# A nanobody against the nickel metallochaperone HypA

The target is HypA, a hydrogenase maturation protein from the Parcubacteria group: MHDIHVANKVYKLVLEYAQKTGLKIVKKVEIDLGSITEHGANISAENLEFNLKMLGRDFFPDDVQINISKVTGSDWKLVSISGD

The starting nanobody, numbered sequentially like the target: QVKLEESGGGSVQTGGSLRLTCAASGRTSSLKMVGWFRQAPGKEREFVSGIHLVIGRTGYADSVKGRFTISRDNAKNTVDLQMNSLKPEDTAIYYCAAEPYLSDSWKESNFDYWGQGTQVTVSS

Modelled complex:
């Protein structure tokens, strides 16, 4: 089964960070995305954003900003998380 | 800028213990991850242990699991690596590294700031 491993890992990290820092509402998430392959295909920024919004549909506000920049390299980084 | 300084290196016999400390100074409030790496003579630098400063996750290379423990002291702004049951194979220069962004991996390329290294020598 093809799944959303990267999106799930990112979402869990966002949840843990928000909990540890006392953010009640996450309004913006910024991610650097390298070239990562899941089951034979590179993960696009658009697909990652879609999967994050689906995973967090009960957590993120409807107007959450998920900004993903494609970068060199083969990994992802959570650049920032902000909110109230 | 962030400056990292390692301390606690030295010589010890097989089976001994050492505690390395990484002290961070400068604009340290943005740091999210700290890692320890090591480089033995003639080998590539390898991951040893890491810690996420905010969320508290830790990671260890298989070769050190059960023998090494990473911990942080927020009051002192330090990260320590307790190394027990040392073996000659642990002989290396140990480097502290730090990163202002979160990731779920401990790749060397994920770390922007590096200390000068401290020598650990384990004799037979």
């Amino acid at each position: 089964m093809h799944d959303i491993h990267v999106a799930n890992k990112v979402y869990k990290l966002v949840l843990e960070y928000a909990q540890k820092t006392g953010l009640k509402i996450v309004k913006k998430v910024e991610i650097d995305l390298g070239s990562i392959t899941e089951h034979g295909a590179n993960i696009s920024a658009e697909n990652l954003e879609f999967n994050l919004k689906m995973l967090g549909r009960d957590f993120f506000p409807d107007d959450v900003q998920i900004n993903i920049s494609k970068v060199t390299g083969s990994d992802w980084k959570l650049v920032s998380i902000s909110g109230d | 800028q962030v400056k990292l300084e390692e301390s606690g290196g030295g010589s010890v016999q097989t089976g001994g213990s050492l505690r390395l400390t990484c002290a961070a100074s400068g604009r340290t409030s943005s740091l999210k991850m700290v890692g320890w790496f090591r480089q033995a003579p003639g080998k590539e630098r390898e991951f040893v242990s890491g810690i996420h400063l905010v969320i508290g996750r830790t990671g260890y290379a298989d070769s050190v699991k059960g023998r090494f423990t990473i911990s942080r002291d927020n009051a002192k702004n330090t990260v320590d690596l307790q190394m027990n049951s040392l073996k000659p194979e642990d002989t290396a220069i140990y480097y502290c590294a730090a990163e202002p962004y979160l990731s779920d991996s401990w790749k060397e390329s994920n770390f922007d700031y590096w200390g000068q290294g401290t020598q650990v020598t384990v004799s037979s």

None of these binders has been made or tested, and all structures and binding effects are predictions.

## CDR3 and the target's strand

Here we examine E to D at position 99 with D to A at position 104. Predicted binding is diminished, and the mutant cannot be placed reliably. In the parent, both CDR3 acids form salt bridges, E99 with the target's K77 and D104 with its K9. Shortening one and removing the other may weaken both pairings. We keep the parent.

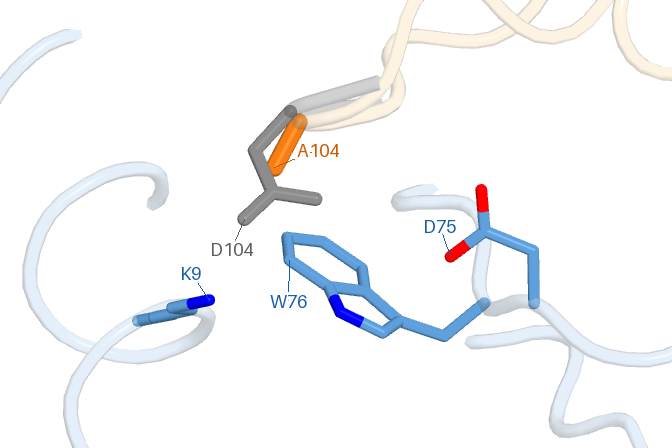
D to A at position 104 near target K9, D75 and W76, with the old side chain gray, the new one orange and the target's residues blue. Here and below, any dashes link polar atoms that lie close in one sampled model; the text follows the consensus of the predictions, so the two can differ.

We evaluate Y to L at position 101 with N to P at position 110, which hurts predicted binding and leaves the pose uncertain. The parent's Y101 rests on target K77 and V79, while N110 hydrogen-bonds to D75 and, through its backbone, to K77. Proline cannot donate hydrogen bonds, though either mutation could be responsible.

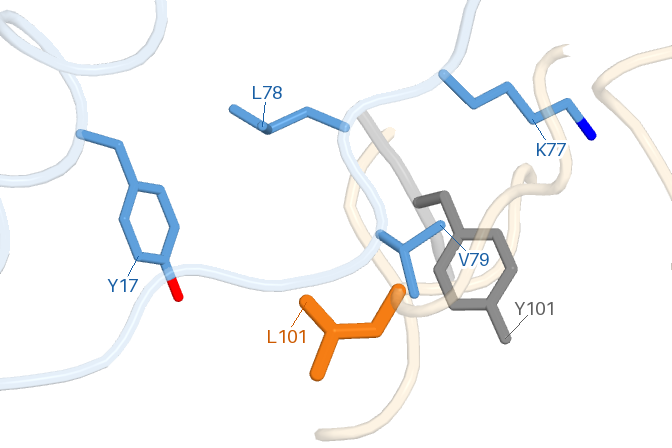
Y to L at position 101, laid onto the parent's pose near target Y17, K77, L78 and V79.

Under S to H at position 105, computed affinity goes down, and no dependable pose emerges. The parent's serine hydrogen-bonds to target D75, and a rigid ring may not reproduce that geometry.

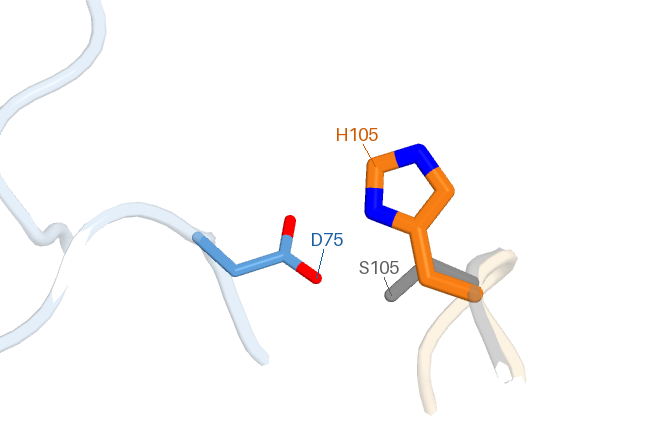
S to H at position 105 beside target D75.

Consider L to Y at position 102. Relative to the parent, expected affinity is lowered, and the placement is unclear. The leucine nestles against target L13, Y17 and L78, and pairs backbone to backbone with L78. The larger ring may be hard to accommodate in this parent's loop.

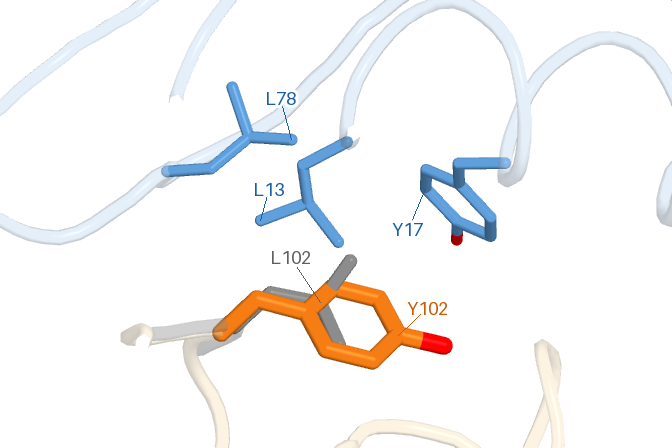
L to Y at position 102 among target L13, Y17 and L78.

The summary for S to T at position 103 is a predicted improvement. Threonine keeps the hydrogen bond to the backbone of target W76 and adds packing against W76 and K77, plausibly through its extra methyl group. The binder's E99 and D104 also settle against their lysine partners. This mutant becomes the parent.

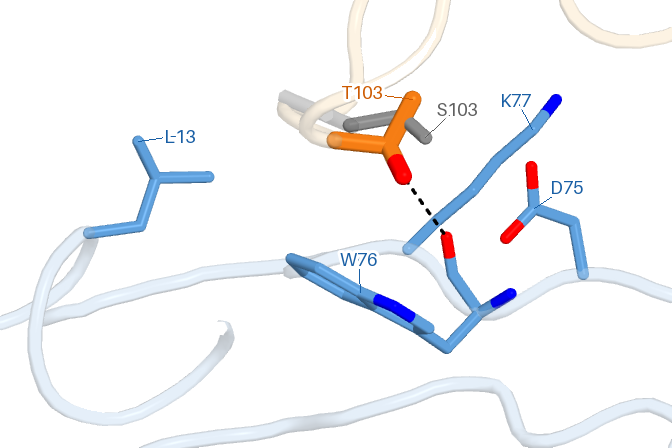
S to T at position 103 near target L13, D75, W76 and K77.

Here we examine E to L at position 99 with N to L at position 110. Modelled binding is essentially unaffected. The salt bridge from 99 to target K77 disappears, and L110 lies against D75 without asparagine's hydrogen bonds. Those polar contacts seem dispensable here, but the parent stays.

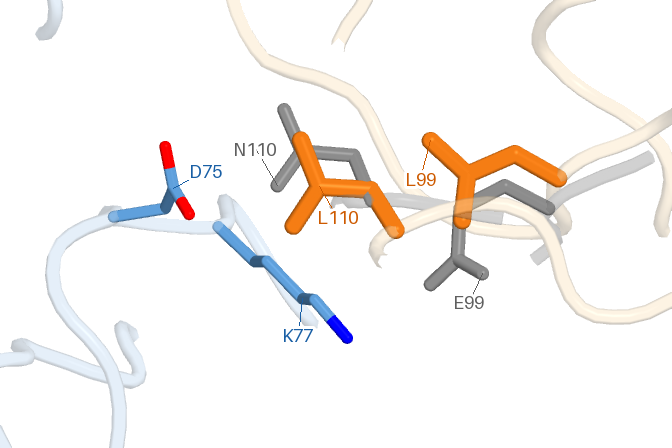
E to L at position 99 and N to L at position 110 beside target D75 and K77.

We evaluate Y to A at position 101 with L to A at position 102, which helps predicted binding. A101 still touches target K77 and V79. A102 trades side-chain contact with L13 and L78 for Y17, and keeps the backbone bond to L78. Less bulk may let the loop sit more comfortably along the strand. Both alanines are carried forward.

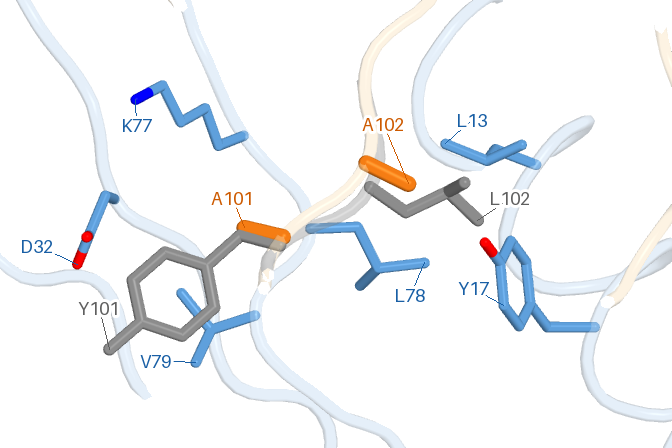
Y to A at position 101 and L to A at position 102 near target L13, Y17, K77, L78 and V79.

## Where the target's helix meets its strand

Under H to F at position 52, R to S at position 57 and A to Y at position 102, computed affinity goes up. In CDR2, F52 presses on target L13, which histidine only grazed, while S57 gives up a salt bridge to E16. Y102 covers target Y17 and L78, retaining the backbone bond.

Tyrosine fared worse here earlier, so context seems to matter, perhaps including the smaller neighbor at 101. We cannot apportion the credit, and all three mutations join the parent.

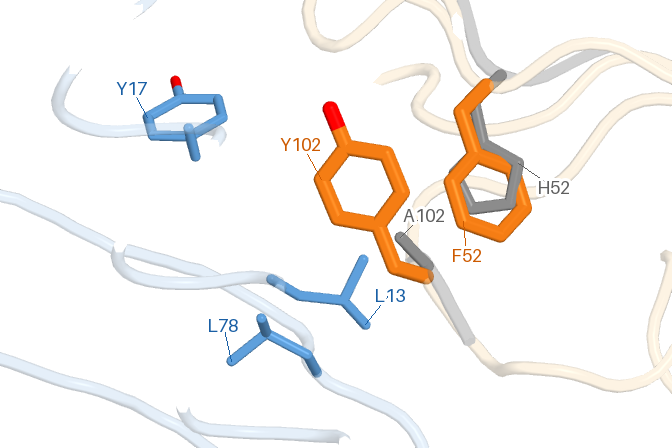
H to F at position 52 and A to Y at position 102 near target L13, Y17 and L78.

Consider T to V at position 103. Expected affinity is sharply lowered, and the binder has no convincing pose. Valine is shaped like threonine but lacks its hydroxyl, so the likely cost is the hydrogen bond to the backbone of target W76. Threonine stays.

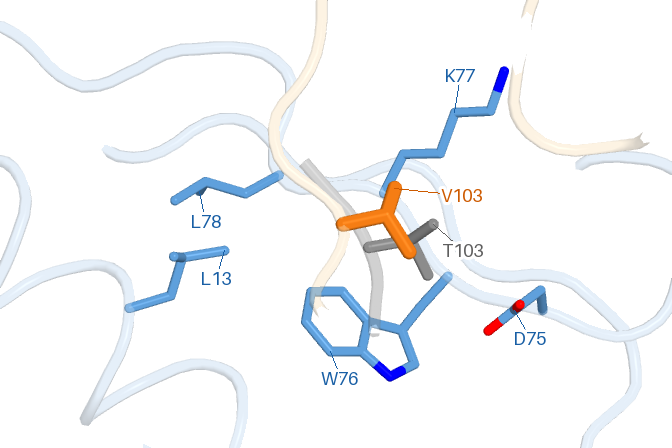
T to V at position 103 near target D75, W76, K77 and L78.

## Around the target's D75

The summary for S to R at position 105 with D to A at position 112 is a predicted improvement. The serine by now only brushes target D75, whereas arginine forms a salt bridge with it. Position 112 loses a marginal contact with K77, and the binder's D104 gains a hydrogen bond to W76. The new charge pair is a plausible cause, though not isolated. We adopt both mutations.

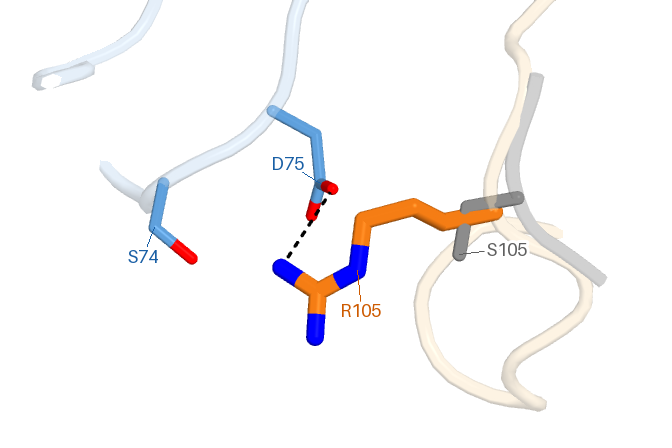
S to R at position 105 beside target S74 and D75.

Here we examine K to L at position 107. Modelled binding is about unchanged. Lysine's salt bridge to target D75 is lost, but the binder's N110 gains a hydrogen bond there. With R105 also present, the lysine may be redundant. The parent is retained.

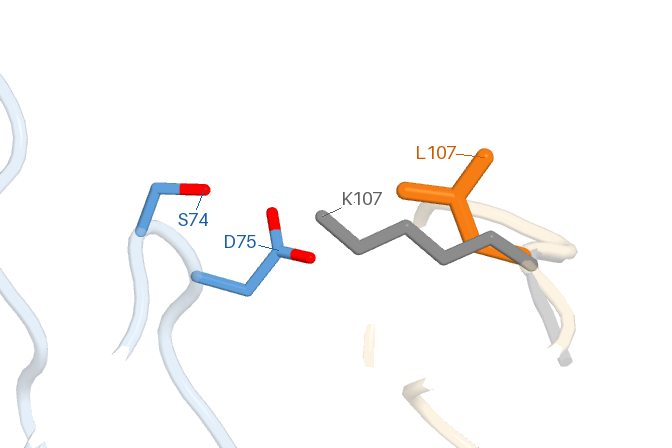
K to L at position 107 beside target S74 and D75.

## The nonpolar surface and its edges

We evaluate P to L at position 100 with Y to K at position 102, which badly hurts predicted binding and leaves the pose unresolved. The parent's proline scarcely reaches target V79 but may shape the loop. Its Y102 packs against target Y17, L78 and I81, a surface probably ill suited to a charge.

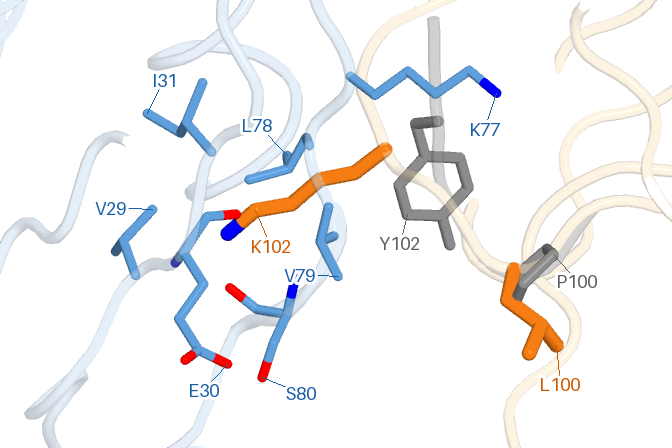
P to L at position 100 and Y to K at position 102, laid onto the parent's pose near target K77, L78 and V79.

Under I to L at position 55, A to R at position 101 and K to L at position 107, computed affinity falls steeply, with no trustworthy placement. The mutation at 107 was neutral alone, so suspicion falls on the others. Leucine may fit target L13, E16 and Y17 less well than isoleucine, and arginine would bring bulk and like charge beside K77.

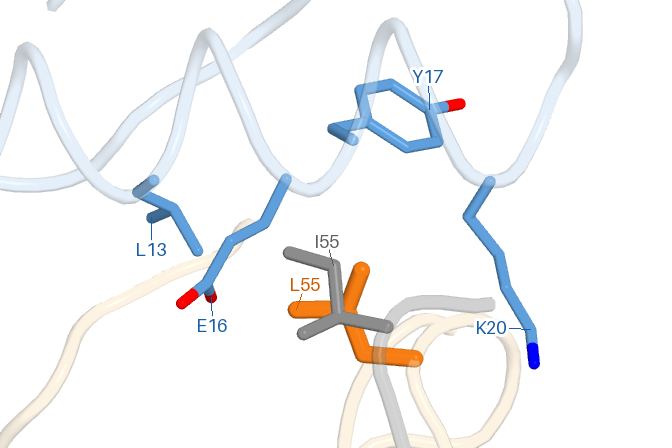
I to L at position 55 near target L13, E16, Y17 and K20.

Consider Y to W at position 102 with D to Q at position 104. Expected affinity is greatly lowered. Tryptophan keeps tyrosine's contacts, but glutamine loses the salt bridge to target K9 and the hydrogen bond to W76. The binder's I55 also slips off L13 and Y17. The lost charge may matter, although the larger ring could contribute.

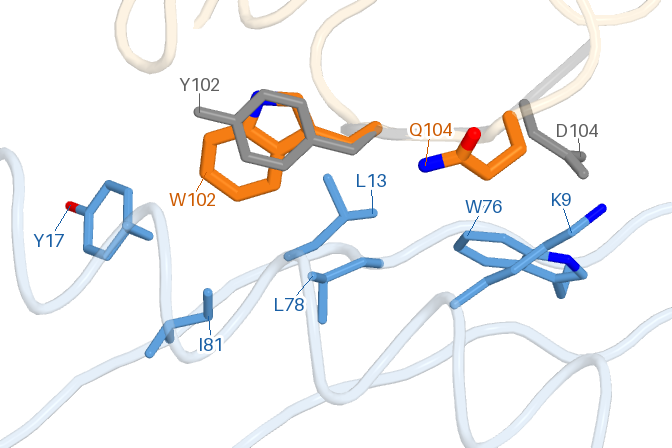
Y to W at position 102 and D to Q at position 104 near target K9, L13, Y17, W76, L78 and I81.

The summary for I to K at position 55 is a large predicted setback, without a credible pose. Lysine could in principle pair with target E16, but the isoleucine also lies against L13 and Y17. Nonpolar packing on this helix appears to count for more.

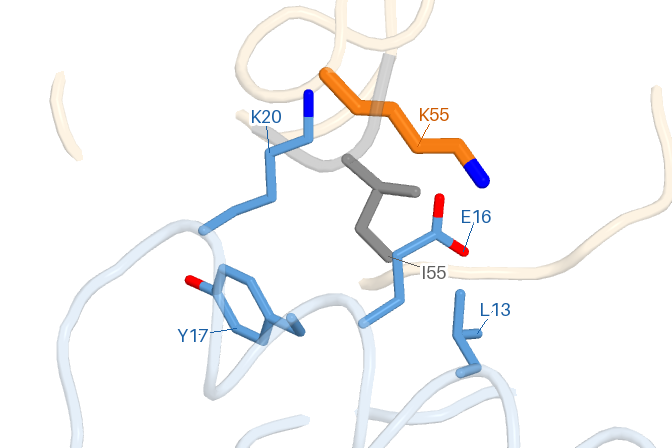
I to K at position 55 near target L13, E16, Y17 and K20.

Here we examine V to D at position 54. Modelled binding is strongly diminished. Valine sits against target Y17, whereas aspartate hardly meets it, probably because a carboxylate prefers water to an aromatic face. Packing also fades between the binder's I55 and target L13, and between Y102 and L78.

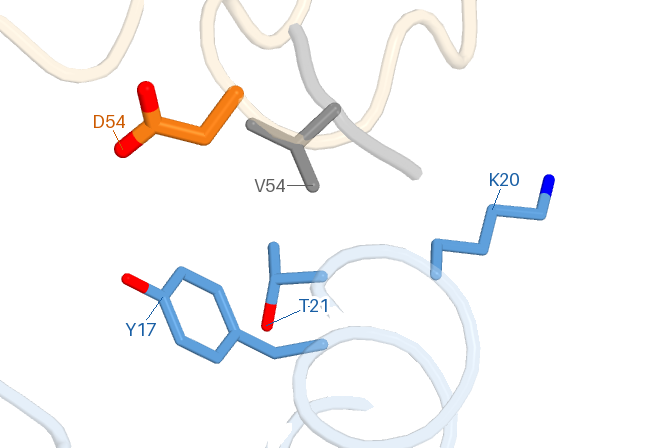
V to D at position 54 near target Y17, K20 and T21.

We evaluate V to F at position 54 with Y to R at position 102, which severely hurts predicted binding and leaves the placement in doubt. Both parent residues contact target Y17. Phenylalanine may crowd it, and arginine would put a charge on the neighboring nonpolar patch, but we cannot separate the effects.

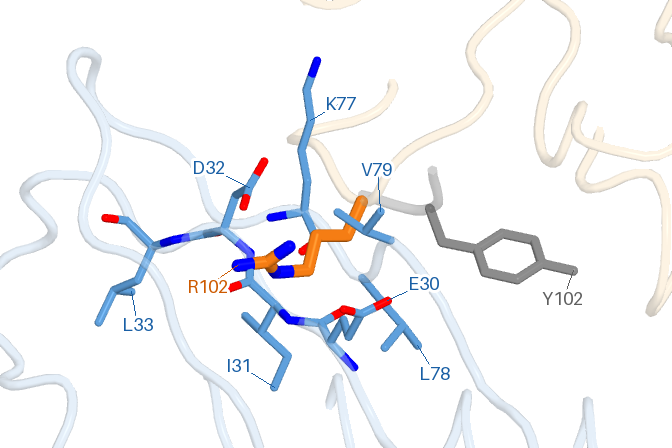
Y to R at position 102, laid onto the parent's pose near target K77, L78 and V79.

## Along the strand from W76 to I81

Under A to Y at position 101 with T to S at position 103, computed affinity drops markedly. Both restore starting residues. Y101 touches target K77 and V79 just as alanine does, while serine keeps the bond to W76 but loses packing on K77. The binder's K32, in CDR1, also loses its hydrogen bond to the backbone of V79, suggesting that the fit has shifted.

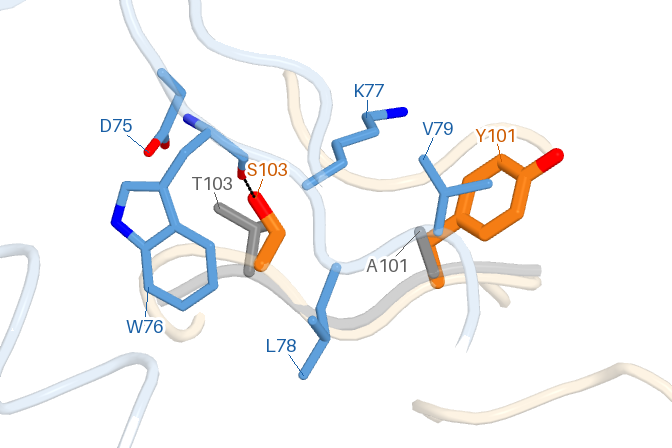
A to Y at position 101 and T to S at position 103 near target W76, K77 and V79.

Consider K to R at position 32 with Y to N at position 102. Expected affinity is far lower, and no pose is well supported. Arginine may not reproduce lysine's bond to target V79, and small, polar asparagine is unlikely to cover Y17, L78 and I81. The parent stands.

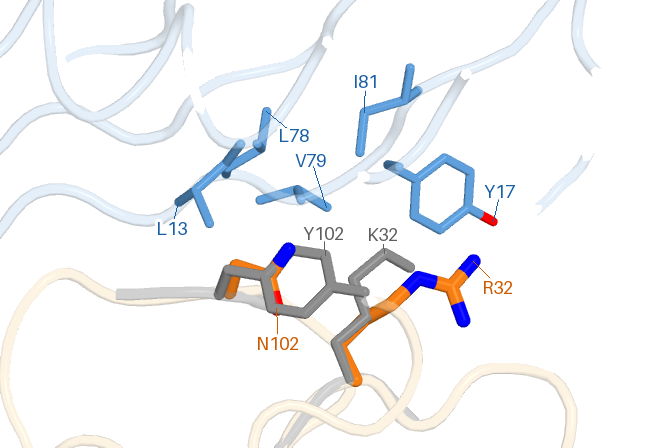
K to R at position 32 and Y to N at position 102, laid onto the parent's pose near target L13, Y17, L78, V79 and I81.

## What this target wants

The best design carries F52, S57, A101, Y102, T103, R105 and A112. Its interface is confidently modelled, and its predicted binding is far better than at the start.

Its sequence is: QVKLEESGGGSVQTGGSLRLTCAASGRTSSLKMVGWFRQAPGKEREFVSGIFLVIGSTGYADSVKGRFTISRDNAKNTVDLQMNSLKPEDTAIYYCAAEPAYTDRWKESNFAYWGQGTQVTVSS

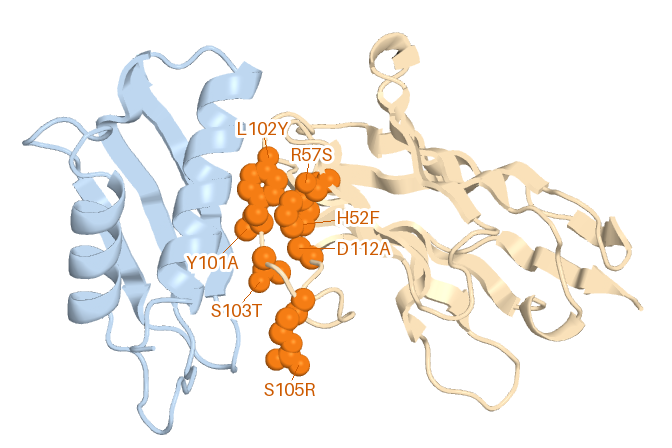
The final complex, with the target pale blue, the binder pale orange and side chains that differ from the start as orange spheres.

The predictions favor a CDR3 that follows the target's strand, with small A101, a backbone bond from 102 to L78, and threonine at 103 to supply both a hydroxyl and packing. In that setting, the binder's Y102 covers target Y17, L78 and I81, while nonpolar F52, V54 and I55 meet the helix around L13 and Y17. The binder's K32 reaches the backbone of V79.

At the edges, the favored charges are an acid at 104 facing target K9 and arginine at 105 facing D75. Positions 99, 107 and 110 appear more forgiving, since leucine is tolerated there.

The predictions argue against charge at 54 or 55 and against losing the hydroxyl at 103. More tentatively, because these mutations came with others, they discourage bulk at 101, a charged or small polar residue at 102, and a neutral residue at 104.